A tyrosine on a loop of the target lies between a nonpolar helical patch and a strand flanked by charged side chains. This site belongs to a DUF4864 domain-containing protein from Rhodobacterales, and the binder is a nanobody. Every structure and binding effect described here is inferred by computation, not observed.

Target: MTRFLSFLVVIFLLALPARADDAARQVISDQLDAFQQDDFDTAFTHASPMIQGIFGSSERFGQMVRNGYPMVWRPAEVEFLGERDEGDALMQDVLIRGADGVYHELEYEMIQGPGGWKINGVRVKRTGEGLA

Starting nanobody: QVQLQESGGGLVQAGGSLRLSCAASGRTSSIYYAGWFRQAPGKEREFVAAVDLSGDSTYYADSVKGRFTISRDNAKNTVFLQMNSLKPEDTAVYYCAGEEGPNWLFSPRGYDYWGKGTQVTVSS

Backbone model:
Amino acid sequence: MTRFLSFLVVIFLLALPARADDAARQVISDQLDAFQQDDFDTAFTHASPMIQGIFGSSERFGQMVRNGYPMVWRPAEVEFLGERDEGDALMQDVLIRGADGVYHELEYEMIQGPGGWKINGVRVKRTGEGLA
Amino acid sequence: QVQLQESGGGLVQAGGSLRLSCAASGRTSSIYYAGWFRQAPGKEREFVAAVDLSGDSTYYADSVKGRFTISRDNAKNTVFLQMNSLKPEDTAVYYCAGEEGPNWLFSPRGYDYWGKGTQVTVSS
Repeated sequence: MTRFLSFLVVIFLLALPARADDAARQVISDQLDAFQQDDFDTAFTHASPMIQGIFGSSERFGQMVRNGYPMVWRPAEVEFLGERDEGDALMQDVLIRGADGVYHELEYEMIQGPGGWKINGVRVKRTGEGLA
Repeated sequence: QVQLQESGGGLVQAGGSLRLSCAASGRTSSIYYAGWFRQAPGKEREFVAAVDLSGDSTYYADSVKGRFTISRDNAKNTVFLQMNSLKPEDTAVYYCAGEEGPNWLFSPRGYDYWGKGTQVTVSS
């Protein structure tokens, strides 16, 4: 008499070493989505305490983004590139095509605090940066 | 390339004022943001203030707002930090820094050029 035990195999998709990277990338994606909705309050919550202190309000932060970083305000395409663990920060490279069709390579400084990953700043990389 | 040189540091009593200057030489037209950082003994270098190329956009760390004023004279390639109502916790080495592109990365990683620093000591 043979009993068939049906084992339900639950496939867990585990993000091995990239698990911290996935969480940081999600924070970047969430902020970009908030900018697309002009939800600067939500976008500002993803900024680090230092950035929040510098700008003082989501309104001032949103004005800086709209005026200086239109590719972050209205991204048409977003592609995550490589990342570097710098110890006190995770540096995430992101390729963004702006609404005008121009490609920009950005470098996000990500820090981890009690509330999770936060964006501590963004730099637009210039042509020839990263070439030796 | 670009050389930055701070001046104006020194010893001052609490409640006093100092004015720091940062003279830039070399390819100074490449500097978009100019700023000040400070480092107290045993602490990490921290952002103090920044100003964009036009002089119109200024940014301050929360701890110095209302007391410090950054300004820029592009004709003289000089950046100033007026520090008023100084407190003992403002004691640090102050560094001038320059960044070539627009960014909102106010950590040291966002800046390409650095001065050697000038000591500011605020006694109680």

Numbering is sequential along each chain, not an antibody scheme. Replacements are always in the binder, and each design is compared with the reference, the best so far. At the start, the binder's CDR3 loop nestles Trp104 and Phe106 against the nonpolar patch, with salt bridges nearby.

## Design 1

Q: What does T58G/S107Y/D112P do?

A: Predicted affinity falls sharply. In the reference, the binder's Thr58 backbone (CDR2) hydrogen-bonds to target Arg60, Ser107 hydrogen-bonds to target Glu109, and Asp112 pairs with target Arg123 and Arg126. Losing a small hydroxyl side chain and a negative charge may hurt, but the modelled complex is too uncertain to tell.

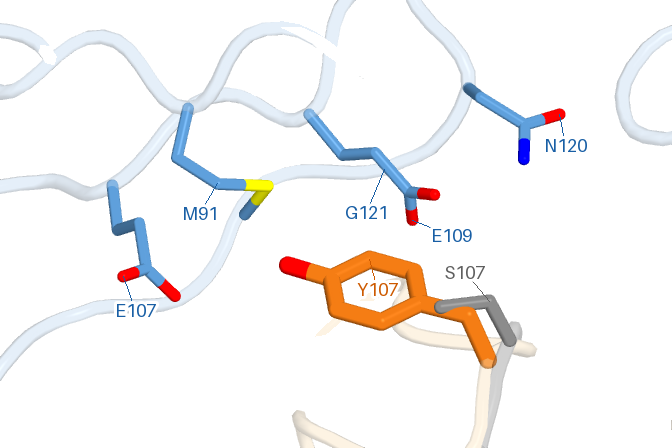
S107Y near target Glu109, with the old side chain gray, the new one orange and target residues blue. Only one of the repeated predictions is pictured each time, with dashes for its possible hydrogen bonds; the discussion ignores those that don't recur across predictions.

## Design 2

Q: How does G101Y/L105A fare?

A: The calculation disfavors it. The binder's Tyr101 reaches target Val124, where glycine only grazed target Arg126. Shortening binder Leu105 keeps contact with target Gly121 but gives up Glu109 and Arg123, perhaps losing more than the ring adds.

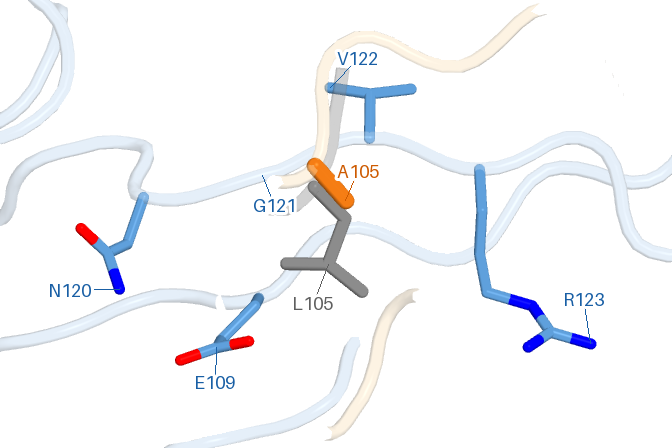
L105A beside target Glu109, Gly121 and Arg123.

## Design 3

Q: What follows from G101L/L105K/R109Y?

A: A much weaker binder is expected. Although binder Leu101 rests against target Arg126, Lys105 brings positive charge close to target Arg123. Binder Tyr109 still touches target Met91 but loses arginine's salt bridges to target Asp88 and Glu109. Both charge changes plausibly hurt.

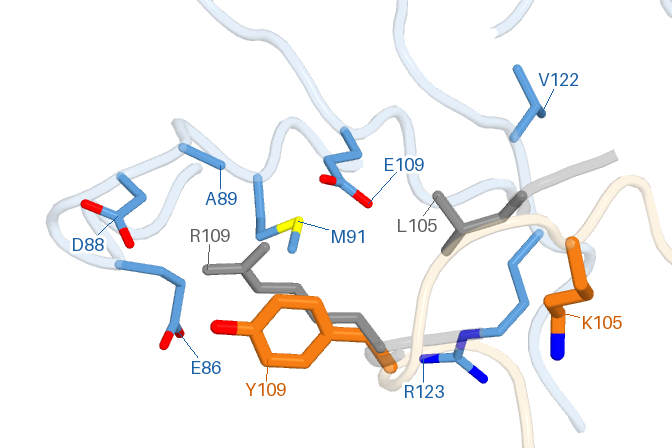
R109Y and L105K with target Asp88, Glu109 and Arg123.

## Design 4

Q: What about P102K/R109H?

A: Predicted affinity falls. The binder's Lys102 keeps proline's backbone hydrogen bond to target Tyr69 and adds nothing. Binder His109 exchanges salt bridges for hydrogen bonds to target Glu86 and Asp88, possibly a poor trade here.

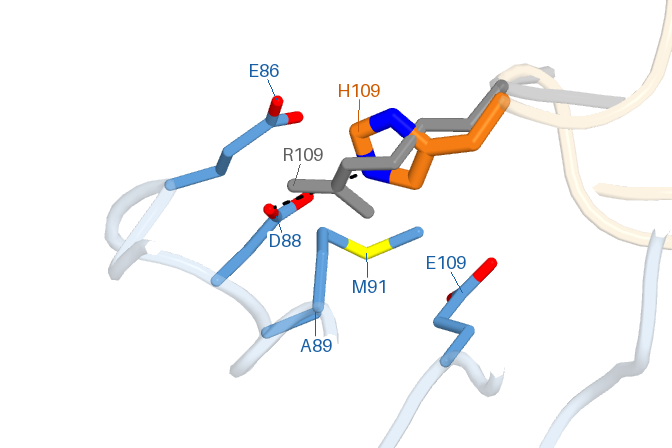
R109H among target Glu86, Asp88 and Glu109.

## Design 5

Q: How does A34V/N103S/R109H compare?

A: It is favored by the calculation and becomes the reference. The binder's Val34 (CDR1) has no lasting target contact, Ser103 keeps asparagine's contacts with target Tyr69 and Arg123, and His109 hydrogen-bonds to target Asp88.

Binder Pro102 and Trp104 lose their backbone hydrogen bonds to target Tyr69, while Pro102 gains one to the backbone of target Val124. This closer pairing with the strand may explain the gain, though no single replacement can be credited.

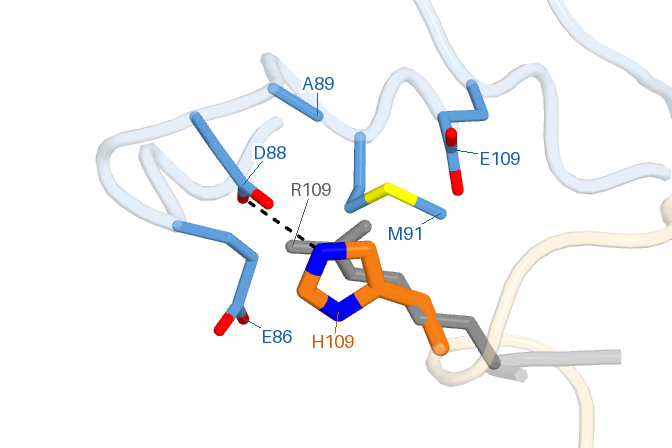
R109H beside target Glu86, Asp88 and Met91.

## Design 6

Q: What happens with G101Y/P102K/L105A?

A: Predicted affinity rises, and all three are carried forward. Where glycine made no lasting contact, the binder's Tyr101 lies along target Arg123, Val124 and Lys125. Binder Lys102 keeps the Val124 pairing and adds a hydrogen bond to the backbone of target Gly68. Binder Ala105 touches only target Gly121, while Trp104 regains its bond to target Tyr69.

Each replacement appeared earlier in a disfavored design, so its value seems to depend on its neighbors.

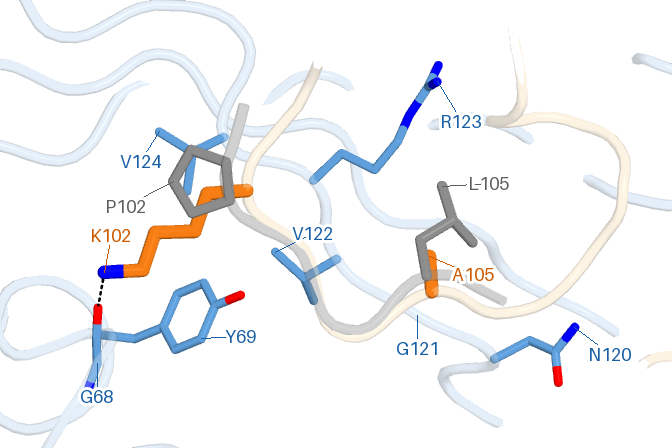
L105A and P102K with target Gly68, Gly121 and Val124.

## Design 7

Q: What is the effect of Y101D/W104A/F106K?

A: The calculation strongly disfavors it, and gives no dependable arrangement of the complex. In the reference, the binder's Tyr101 covers the strand, Trp104 sits among target Ile51, Phe61, Met64 and Val122, and Phe106 meets target Ile51, Ile54 and Phe55. Removing these rings probably leaves a hollow and puts charge against nonpolar surface.

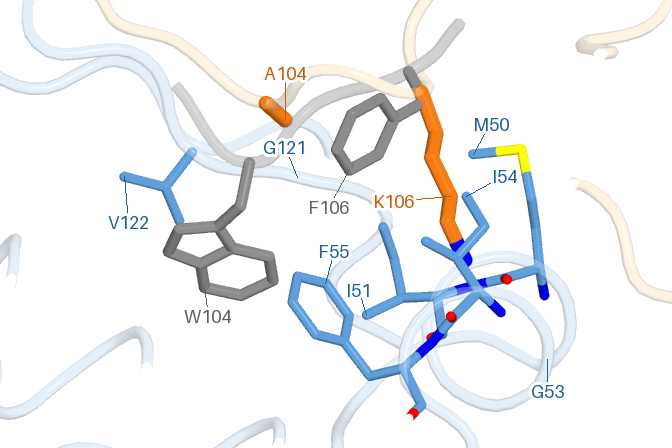
W104A and F106K, laid onto the reference's pose, near target Ile51, Ile54, Phe55 and Val122.

## Design 8

Q: Where does S103T/A105V/F106L lead?

A: Predicted affinity drops steeply, with no reliable placement of the binder. Branching at binder positions 103 and 105 might strain the loop beside target Tyr69 and Gly121, and leucine may cover the helical patch less well than binder Phe106. Chemically similar side chains can still differ in fit.

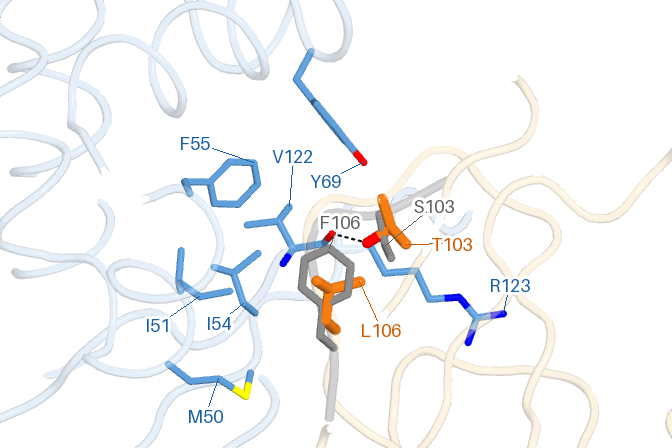
F106L and S103T near target Ile54, Phe55 and Tyr69.

## Design 9

Q: How does Y101W/S103L/G110D perform?

A: It is expected to be a far weaker binder. The binder's Leu103 touches more of the strand than serine did, but Trp101 retains only target Val124, and Lys102 loses target Gly68. Binder Asp110, replacing a glycine that skimmed target Arg123, approaches target Glu107 and Glu109, where repulsion is likely.

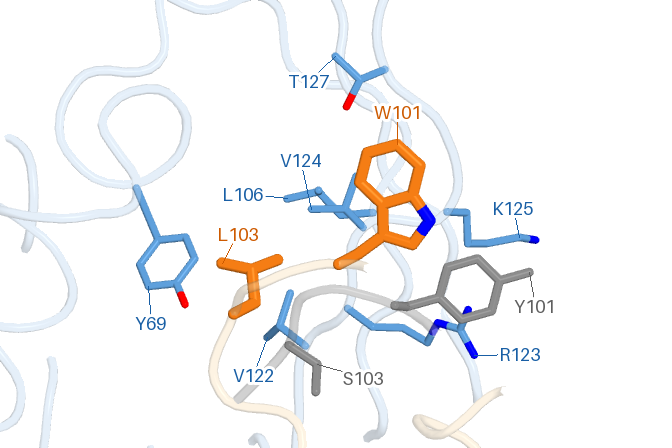
S103L and Y101W along target Tyr69, Arg123 and Val124.

## Design 10

Q: What comes of T58E/Y101Q/S103Y?

A: It is heavily disfavored by the calculation. The binder's Glu58 and Tyr103 keep the old contacts, and Gln101 even adds a hydrogen bond to the backbone of target Lys125. Binder Trp104 loses target Phe55, but the contacts hardly explain so large a fall.

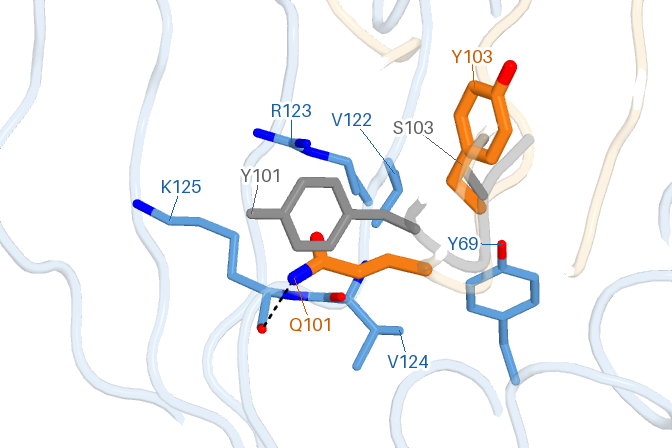
Y101Q and S103Y with target Tyr69, Arg123 and Lys125.

## Design 11

Q: What does K102N/S107H change?

A: Predicted affinity falls a long way, and the binder's position becomes uncertain. Asparagine may be too short to reach target Gly68 as binder Lys102 does, and histidine too bulky to reproduce binder Ser107's bond to target Glu109.

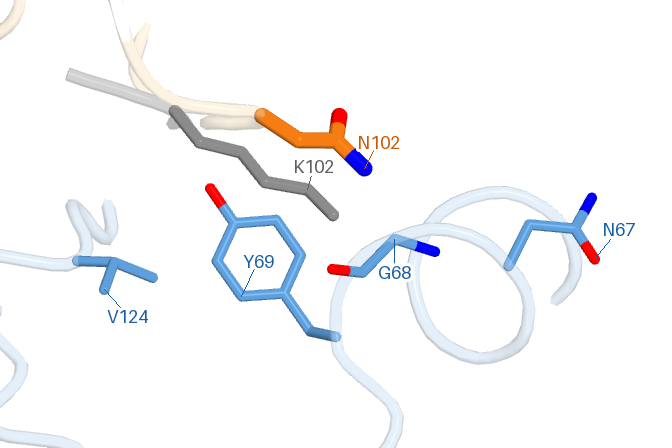
K102N near target Gly68, Tyr69 and Val124.

## Design 12

Q: How about Y59V/Y101M?

A: Expect a much weaker binder. In CDR2, the binder's Val59 keeps target Ile54 but loses Phe55, as does binder Trp104. Binder Met101 loses target Val124. The flat tyrosine rings probably cover these surfaces better.

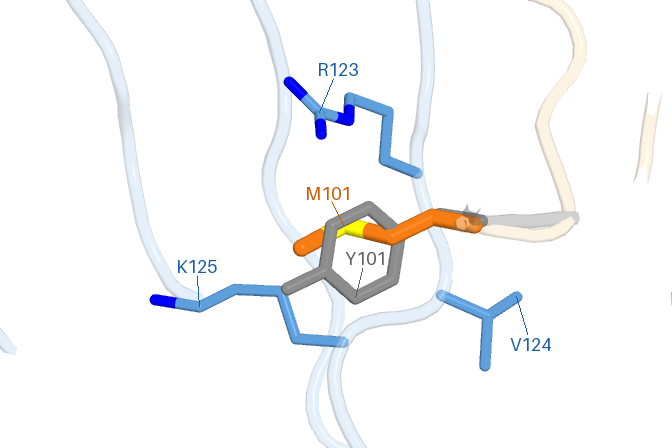
Y101M against target Arg123, Val124 and Lys125.

## Design 13

Q: What results from K102W/H109E/G110Y?

A: The calculation disfavors it by a wide margin and finds no trustworthy complex. Binder Trp102 is unlikely to mimic lysine's bond to target Gly68, and Tyr110 adds bulk where there was none. Glutamate at binder position 109 would face target Glu86 and Asp88, inviting repulsion.

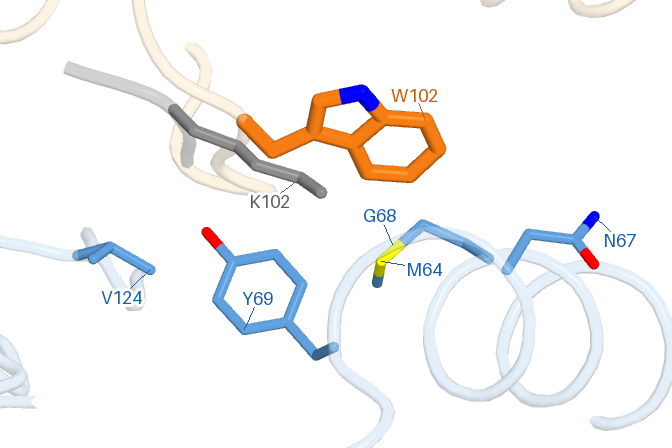
K102W near target Asn67, Gly68 and Tyr69.

## Design 14

Q: How does K102P/A105G/H109R turn out?

A: Predicted affinity falls. The binder's Arg109 restores salt bridges to target Asp88 and Glu109, but Pro102 loses target Gly68, Gly105 only brushes the strand, and Trp104 loses its bond to target Tyr69. The salt bridges apparently cannot offset a looser loop.

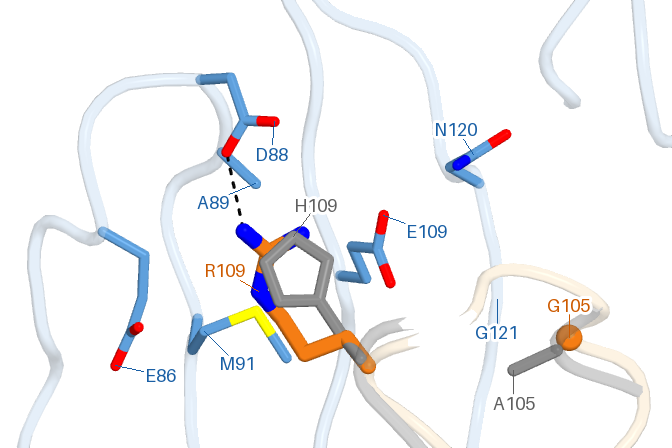
H109R and A105G with target Asp88, Glu109 and Gly121.

## Design 15

Q: What does I31L/E99A bring?

A: A stronger binder is expected, and this becomes the reference. Neither binder Leu31 (CDR1) nor Ala99 (CDR3) holds a target contact, and Glu99 had only grazed target Arg123. Binder Trp104 trades target Ile119 and Gly121 for Val65 and Val72, and Ala105 reaches target Arg123. The benefit may come indirectly, through loop shape.

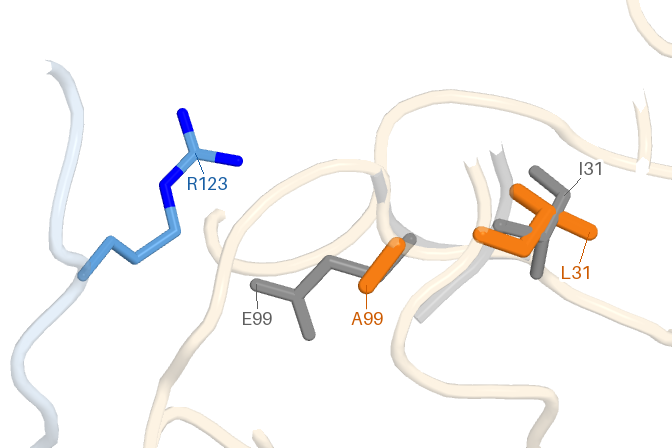
E99A and I31L, shown with target Arg123.

## What the target wants

Design 15 is the overall best, with predicted affinity far above the start and a confidently modelled interface. It carries I31L/A34V/E99A/G101Y/P102K/N103S/L105A/R109H.

Final nanobody: QVQLQESGGGLVQAGGSLRLSCAASGRTSSLYYVGWFRQAPGKEREFVAAVDLSGDSTYYADSVKGRFTISRDNAKNTVFLQMNSLKPEDTAVYYCAGAEYKSWAFSPHGYDYWGKGTQVTVSS

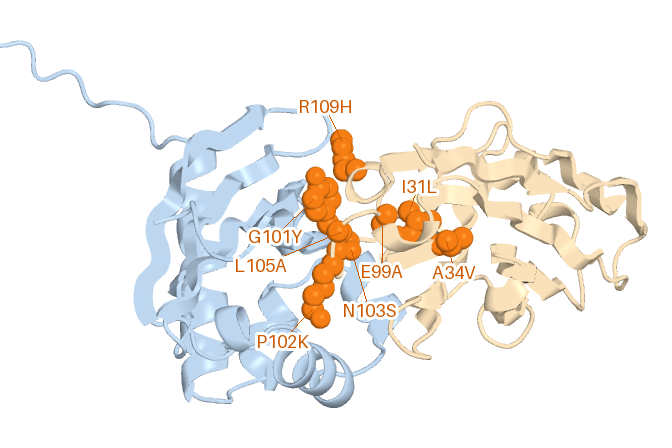
The final complex, with the target pale blue, the binder pale orange and side chains that differ from the start as orange spheres.

The predictions favor binder aromatics on the nonpolar patch: Trp104 among target Phe61, Met64 and Val122, with Phe106 and Tyr59 over target Ile54 and Phe55. Along the strand, they favor binder Tyr101, backbone pairing with target Val122 and Val124, and Lys102 reaching target Gly68, supported by small Ser103 and Ala105. At the charged edges, the favored binder uses Ser107 and His109 to hydrogen-bond to target acids, and Asp112 to pair with target Arg123.

The calculations argue against removing those rings, enlarging binder positions 103 or 107, or placing like charges beside target Arg123 or the acidic cluster. Because replacements always came in groups, these preferences describe combinations more securely than single residues.